# Side-chain changes in a minibinder for a bacterial dehydratase

The target is a putative bacterial pterin-4-alpha-carbinolamine dehydratase.

Target sequence: MSNYSEKVCEACQPDADPATKEEINEFLSGNSDWQLIESDAKKKIERTYKFKNFRDALEFTNLVGEVAEVEGHHPQIVTEWGSVLVSWWSHKINNIHLNDLILAARCDQRFRKFQG

Starting binder: GNPGRRLVVTIVADEDGNVVVGFNKYDDDAPNPDEPYETVTATFVAKLSEAQRAELQRIADEAVRLGVDDYRDFAEILRDAIRRMQ

Structure prediction before any mutation:
């Protein structure tokens, strides 16, 4: 199943396995606006969303917040005029969990509102 | 003379054939100048030929020359270039 937005999030315990390389590659293949980033022993997925103005960027930021609040798992969000950067990783394992891929895909679904 | 700090961008294929871009920052005035003080890698799922990776390297080198130094700006530039190659 390659539609990550429809998968069900699971509790992420400190001993949870990270998302596999195959899962990450599958996600990136289907969601190519995201990149796998490794920096300072941190592994995360990241996407920058573009908008026509700050109002739309801020509205999208709030939609990302709603996605996060539903599951109680939160990304880093950086909002600027015309741009929202969203970064997903799981602090408990200091790595990418399957939940991060799922929630990233759900953010992409919310972004559809702004696509013309 | 050497101004001290520089960014080196490397582009390789991993075992799965994906494009892996390394962003390595060096300080020539540091005690260990051959070790980067900052390293970031970004992986793009794409299958590029050797010639395509060489072109991507030329694009990255031009961006460095123009003063781009944020890996996120590089990721945007390189992702767009990869899409144009496919």
């Amino acid at each position: 199943m390659s539609n990550y937005s429809e998968k069900v999030c699971e509790a992420c315990q400190p001993d949870a396995d990270p998302a596999t390389k195959e899962e990450i590659n599958e996600f990136l293949s289907g969601n190519s606006d995201w990149q796998l980033i490794e920096s300072d022993a941190k592994k995360k997925i990241e996407r920058t969303y573009k908008f026509k103005n700050f109002r739309d960027a801020l509205e999208f930021t709030n939609l990302v917040g709603e996605v996060a609040e539903v599951e109680g798992h939160h990304p880093q969000i950086v909002t600027e005029w015309g741009s929202v950067l969203v970064s997903w990783w799981s602090h408990k394992i200091n790595n990418i969990h399957l939940n991060d891929l799922i929630l990233a895909a759900r953010c992409d679904q919310r972004f559809r509102k702004f696509q013309g | 003379g050497n101004p001290g700090r520089r960014l080196v961008v490397t582009i390789v294929a991993d075992e799965d054939g994906n494009v892996v871009v390394g962003f390595n920052k060096y300080d020539d005035d540091a005690p260990n100048p051959d070790e980067p003080y900052e390293t970031v890698t970004a992986t793009f799922v794409a299958k590029l030929s050797e010639a395509q990776r060489a072109e991507l390297q030329r694009i990255a080198d031009e961006a460095v020359r123009l003063g781009v130094d944020d890996y996120r700006d590089f990721a945007e530039i390189l992702r767009d270039a990869i899409r144009r190659m496919q």

Every structure and outcome here is a computed prediction, not a laboratory measurement.

## Trial 1

Q: Tighter or looser binding after the binder changes V40R, Y71M, R72Q and R83T?

A: Far looser, by prediction, than the starting design, our first reference. There, V40 rests against target S39, Y71 contacts target I37 and hydrogen-bonds to target E46, and R72 and R83 form salt bridges with target E46 and D33, respectively. The variant cannot be placed reliably. Removing partners for those acidic residues may be responsible.

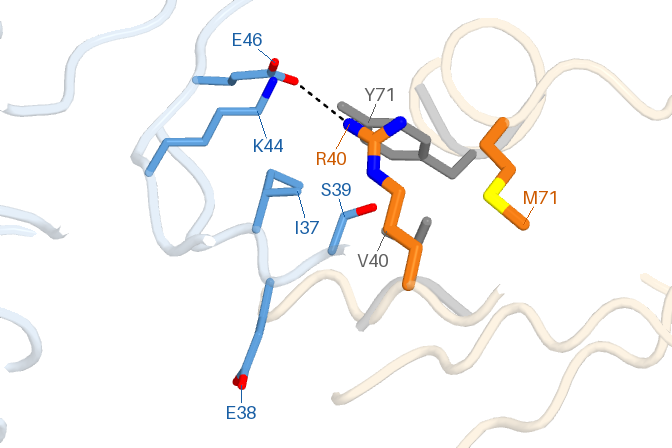
V40R and Y71M near target I37, E38, S39, K44 and E46, with old side chains gray, new ones orange and target residues blue. Each close-up shows one of several predicted models, with close polar atoms joined by dashes; the description keeps to bonds found in a majority of the models.

## Trial 2

Q: Will T43Y and Y71K let the binder engage the target more strongly?

A: No, much less strongly, the prediction says. In the reference, T43 pairs backbone to backbone with target L36, while Y71 reaches target I37 and E46. No dependable arrangement emerges for the variant. Lysine could complement the glutamate's charge, but may be a poor substitute for an aromatic ring.

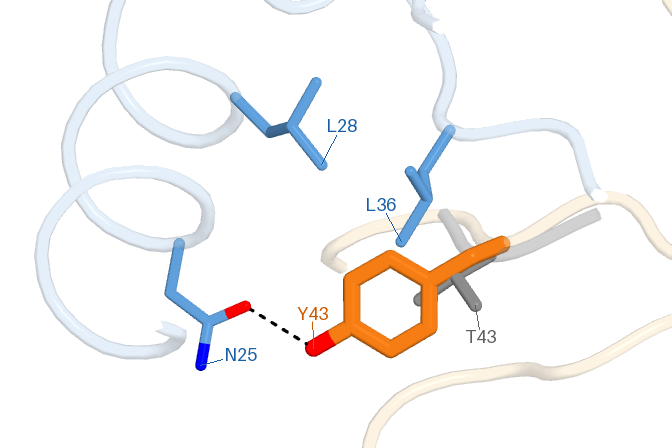
T43Y beside target N25, L28 and L36.

## Trial 3

Q: Relative to the reference, would D16I and E76Y be expected to raise or lower binding?

A: Neither; binding likely stays about the same, and the reference stands. D16 has a salt bridge to target K21 and a hydrogen bond to target N25, whereas I16 only grazes the latter. Y76 trades a salt bridge with target K50 for packing against target T48 and K50, and binder Y71 gains packing on target E46. The added packing may offset the lost polar contacts.

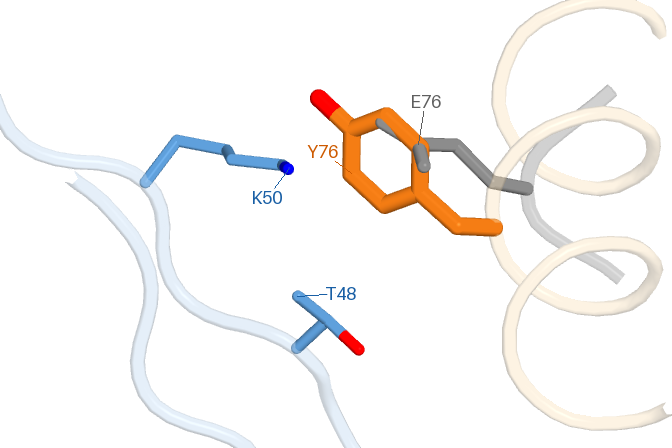
E76Y beside target T48 and K50.

## Trial 4

Q: Briefly, what do D16E, Y71T, E76D and R83S do to binding?

A: They severely impair predicted binding, leaving no trustworthy pose. D16E and E76D preserve charge. Threonine, however, probably cannot span Y71's distance to target I37 and E46, and serine cannot reproduce R83's salt bridge with target D33. These two are plausible causes, though neither is isolated.

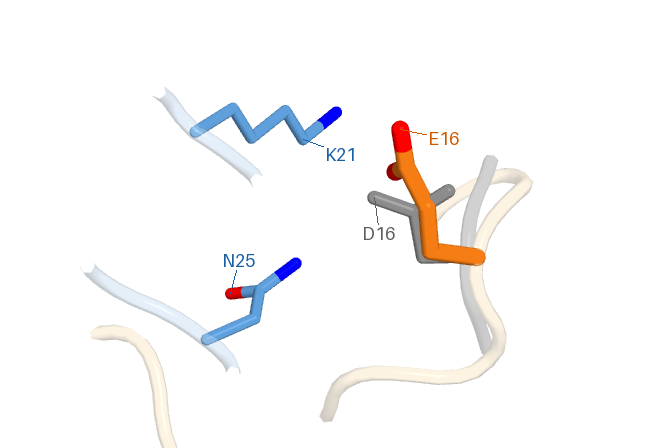
D16E near target K21 and N25, with the variant laid onto the reference pose.

## Trial 5

Q: How do D16L, A42P, R72Y and R79L change binding?

A: They sharply erode modelled binding. The complex becomes too uncertain to read, but the side chains that formed salt bridges with target K21, E46 and D33 are gone. Proline also removes a backbone NH and may distort the binder's third strand, which pairs with the target.

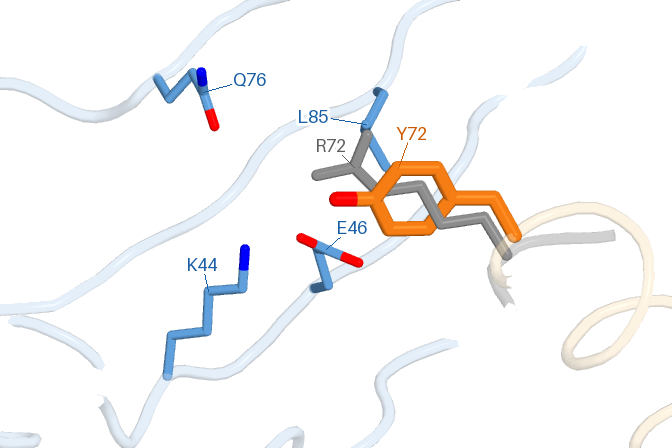
R72Y overlaid on the reference pose, near target K44, E46, Q76 and L85.

## Trial 6

Q: Which direction does affinity move with A42Y and R83Y?

A: Downward, as computed. A42 only brushes target L36 and I37, while Y42 lies against target Q35 and I37. Binder Y71 loses its own packing on that isoleucine, suggesting that the rings compete for space. Y83 gives up arginine's bonds to target S32 and D33, and binder N18 loses its hydrogen bond to target N25.

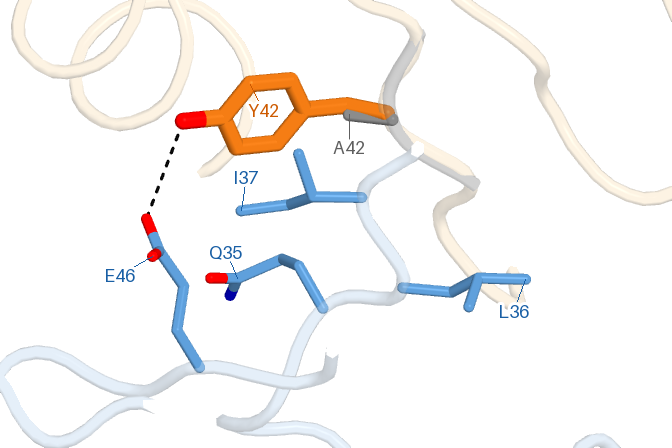
A42Y among target Q35, L36, I37 and E46.

## Trial 7

Q: Is binding tighter or looser after T41S and Y71E?

A: Looser, in the prediction. S41 retains the backbone hydrogen bond to target E38, but E71 keeps neither of tyrosine's contacts with target I37 and E46. That points toward position 71, where a carboxylate may be repelled by the target's glutamate, although serine could also make the strand less stable.

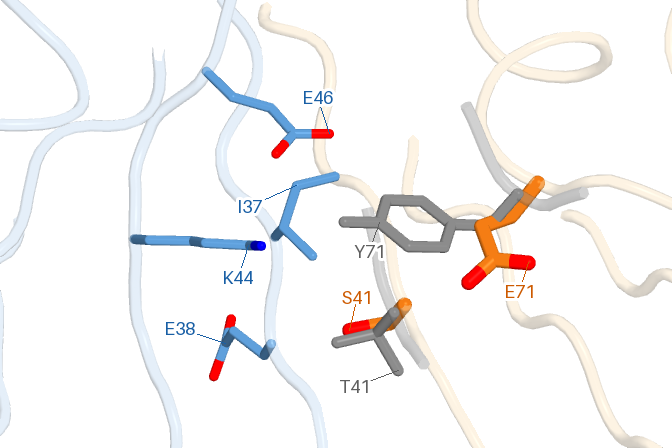
T41S and Y71E with target I37, E38, K44 and E46.

## Trial 8

Q: Will V40H, T41K, F44L and R83Y make the binder hold on more strongly?

A: No, it is predicted to hold far less strongly. In the reference, V40, T41 and F44 meet target S39, E38 and Q35, respectively, and R83 bonds to target S32 and D33. The variant finds no convincing placement. Losing valine and threonine, whose branched side chains favor strands, may undermine the pairing.

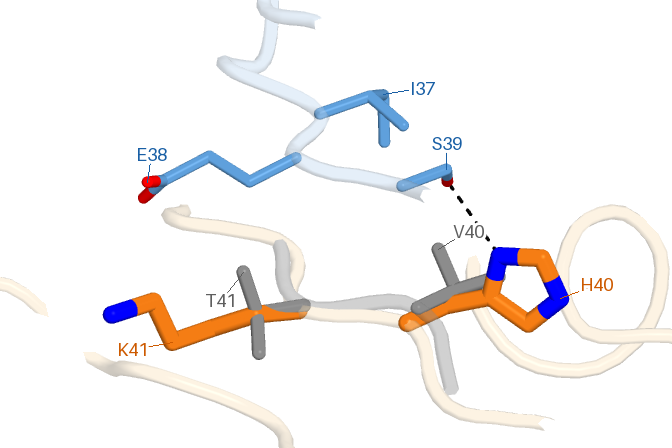
T41K and V40H near target I37, E38 and S39.

## Trial 9

Q: Would T10D and D29N be expected to raise or lower binding relative to the reference?

A: Raise it, most likely, and both changes enter the new reference. Position 10 lies in the binder's first strand and position 29 in a loop. Neither touches the target steadily before or after, so the contacts do not explain the gain.

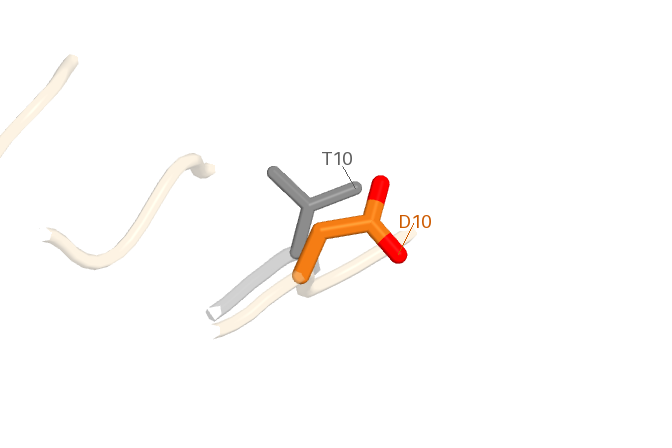
T10D, with no target residue close enough to draw.

## Trial 10

Q: In brief, what do T41V and R79F mean for binding?

A: They are predicted to impair it. V41 preserves the backbone bond to target E38. In the current reference, R79 on the second helix touches target S32 and D33 and hydrogen-bonds to the serine's backbone; F79 merely leans on the aspartate. Binder Y71 gains a hydrogen bond to target K44, but binder N18 and R83 lose theirs. A nonpolar ring probably suits this polar loop poorly.

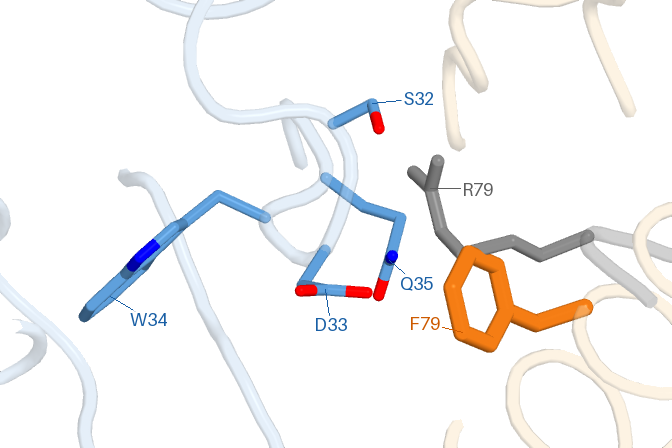
R79F beside target S32, D33, W34 and Q35.

## Trial 11

Q: How do V40A, A42E, R72F and A75F alter binding?

A: They greatly erode computed binding, and no reliable pose remains. V40 and A42 make only glancing contacts in the reference. Phenylalanine cannot replace R72's salt bridge to target E46, and a second ring may crowd the spot where A75 meets target Q35. Any of the four could contribute.

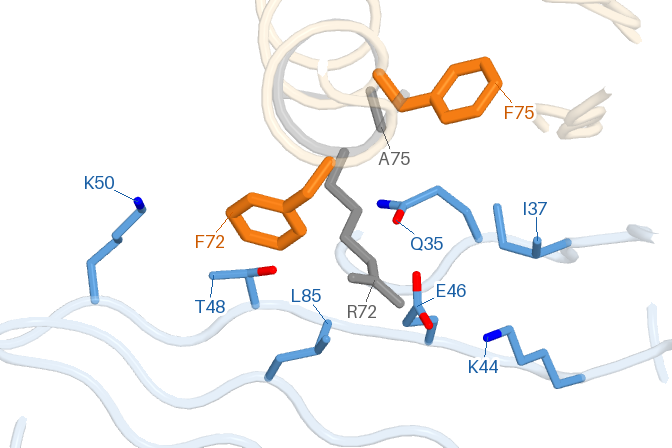
R72F and A75F laid onto the reference pose, with target Q35, I37, K44, E46, T48, K50 and L85.

## Trial 12

Q: Which way does affinity go with L66A and A75I?

A: Upward, by prediction, so both changes join the reference. Position 66, in the first helix, has no lasting target contact in either form. I75 sits against target Q35 as alanine did, and its larger side chain may fill that space better, though L66A could contribute indirectly. The gain comes despite binder E76 losing its salt bridge to target K50.

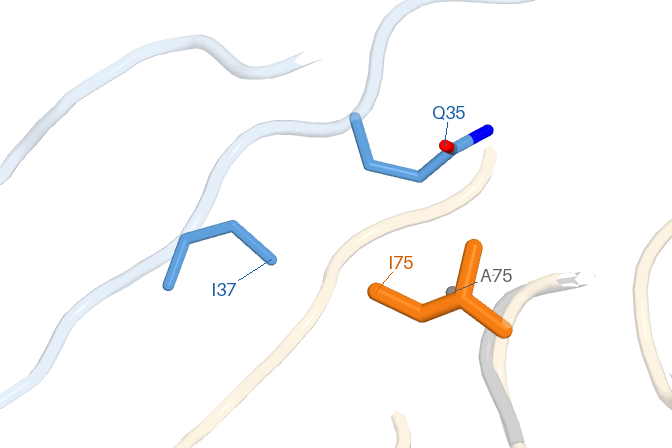
A75I beside target Q35 and I37.

## Trial 13

Q: Tighter or looser with E15D and R79Y?

A: Much looser, as modelled. The shorter D15 loses the loop's salt bridge to target K21. R79, which now hydrogen-bonds to target Q35, gives way to a tyrosine that touches and hydrogen-bonds to target D33. Although binder E76 regains its salt bridge, binder N18, Y71 and R83 lose hydrogen bonds, suggesting a disturbance across the interface.

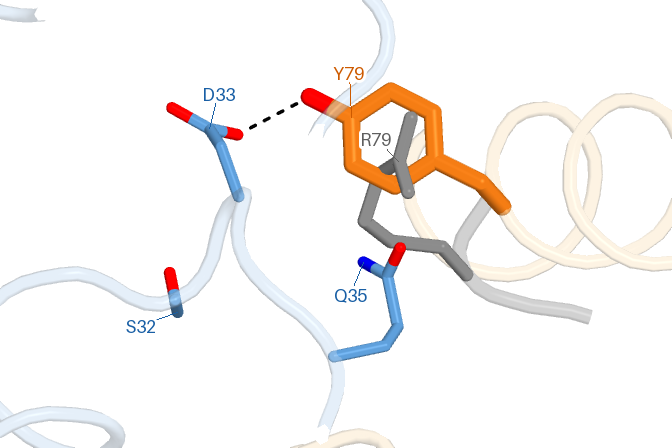
R79Y near target S32, D33 and Q35.

## Trial 14

Q: Will D10P, D28E, N29L and V45N help the binder engage more strongly?

A: No, weaker binding is predicted. Only position 45 contacts the target steadily. N45 keeps valine's packing against target L28 and S29 and adds a hydrogen bond to the leucine's backbone. Binder E76 recovers its salt bridge, but binder N18, R79 and R83 lose hydrogen bonds. A polar amide may fit poorly beside leucine, or proline may strain the binder's first strand.

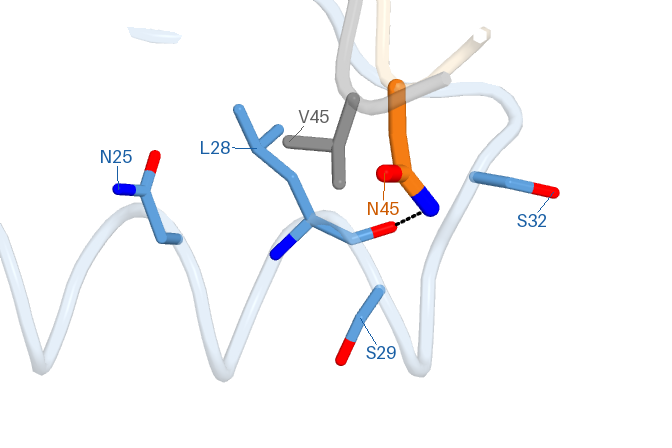
V45N with target N25, L28, S29 and S32.

## Trial 15

Q: Compared with the reference, should D16G, N18F, E76D and R79K raise or lower binding?

A: They are expected to raise it, and all four are carried forward. F18, on the second strand, exchanges a hydrogen bond to target N25 for packing against target N25 and L28. D76 forms a salt bridge with target K50, which E76 scarcely touched. K79 keeps the hydrogen bond to target Q35 and adds one to the backbone of target D33, while binder T39 gains a backbone hydrogen bond to target S39.

These gains apparently outweigh the losses: G16 makes no steady contact, binder E15 loses its salt bridge, V45 leaves target S29, and R83 drops its bond to target S32. No single change can take the credit.

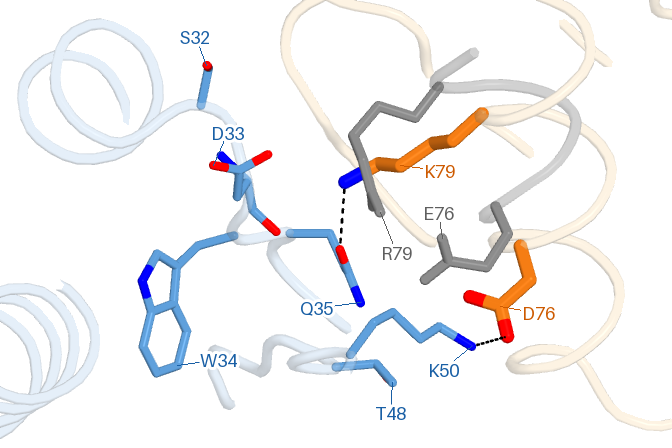
R79K and E76D with target S32, D33, W34, Q35, T48 and K50.

## Trial 16

Q: Briefly, what is the effect of K25F, P31D, T43Y and V45P on binding?

A: They impair it in the prediction. Binder positions 25 and 31 make no steady target contact. Y43 keeps its hold on target L36 and adds a hydrogen bond to target E38, and P45 still touches target L28. Binder G17 and K79 also gain hydrogen bonds. However, F18 leaves target L28, and T39 and Y71 lose their bonds to target S39 and E46, perhaps because the altered strand shifts the binder.

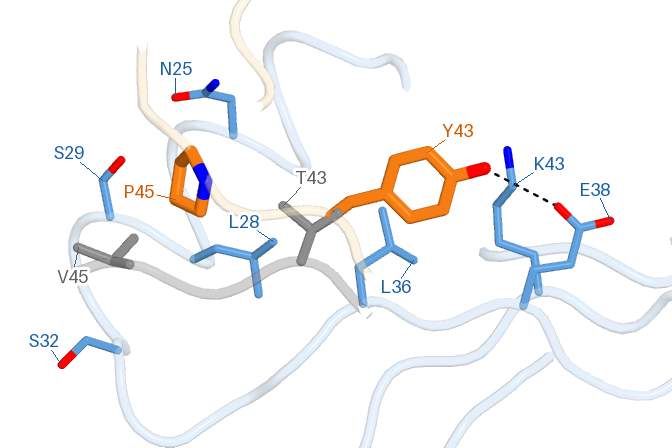
T43Y and V45P with target N25, L28, S29, S32, L36, E38 and K43.

## Trial 17

Q: In short, how do F18Y, V40Y, A42V and R72K change binding?

A: They erode predicted binding. Y18 adds hydrogen bonds to target S29 and the backbone of target N25, Y40 settles against target S39, and V42 meets target Q35 and I37. Yet K72, while still touching target L85, loses the salt bridge to target E46, possibly because lysine lacks arginine's reach. Binder T39's hydrogen bond, I75's packing and D76's salt bridge disappear too.

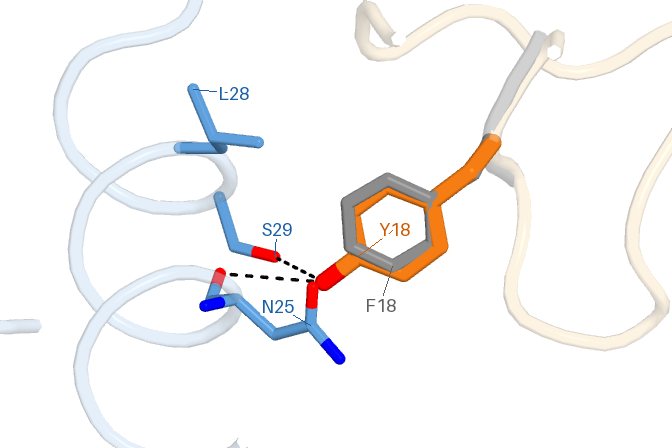
F18Y beside target N25, L28 and S29.

## What this target wants from a binder

The best design comes from trial 15 and carries T10D, D16G, N18F, D29N, L66A, A75I, E76D and R79K. Its interface is confidently modelled, and its predicted binding is far better than the starting design's.

Final binder: GNPGRRLVVDIVADEGGFVVVGFNKYDDNAPNPDEPYETVTATFVAKLSEAQRAELQRIADEAVRAGVDDYRDFIDILKDAIRRMQ

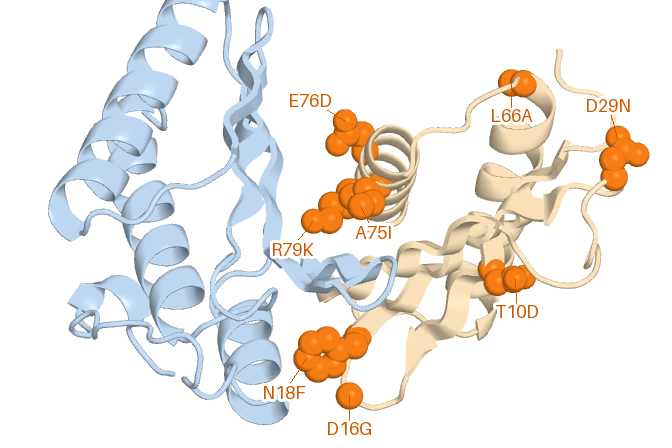
The final complex, with the target pale blue, the binder pale orange and side chains that differ from the start as orange spheres.

The predictions favor a binder strand whose T41 and T43 pair with the backbones of target E38 and L36, flanked by T39 at target S39 and F44 at target Q35. Nonpolar side chains, F18 and V45, cover target L28.

On the second helix, they favor tyrosine at 71 against target I37 and E46, and arginine at 72 for a salt bridge to that glutamate. Every variant replacing either fares worse, though always alongside other changes. The favored combination also has isoleucine at 75 against target Q35, aspartate at 76 facing target K50, and a positively charged hydrogen-bond donor at 79 near target D33 and Q35.

With the same caution about grouped changes, the predictions argue against leucine or aromatic rings at binder position 79, side chains larger than alanine at 42, and proline in the strands. They favor preserving this network over adding contacts at its expense, and they leave room for gains at positions that never steadily touch the target.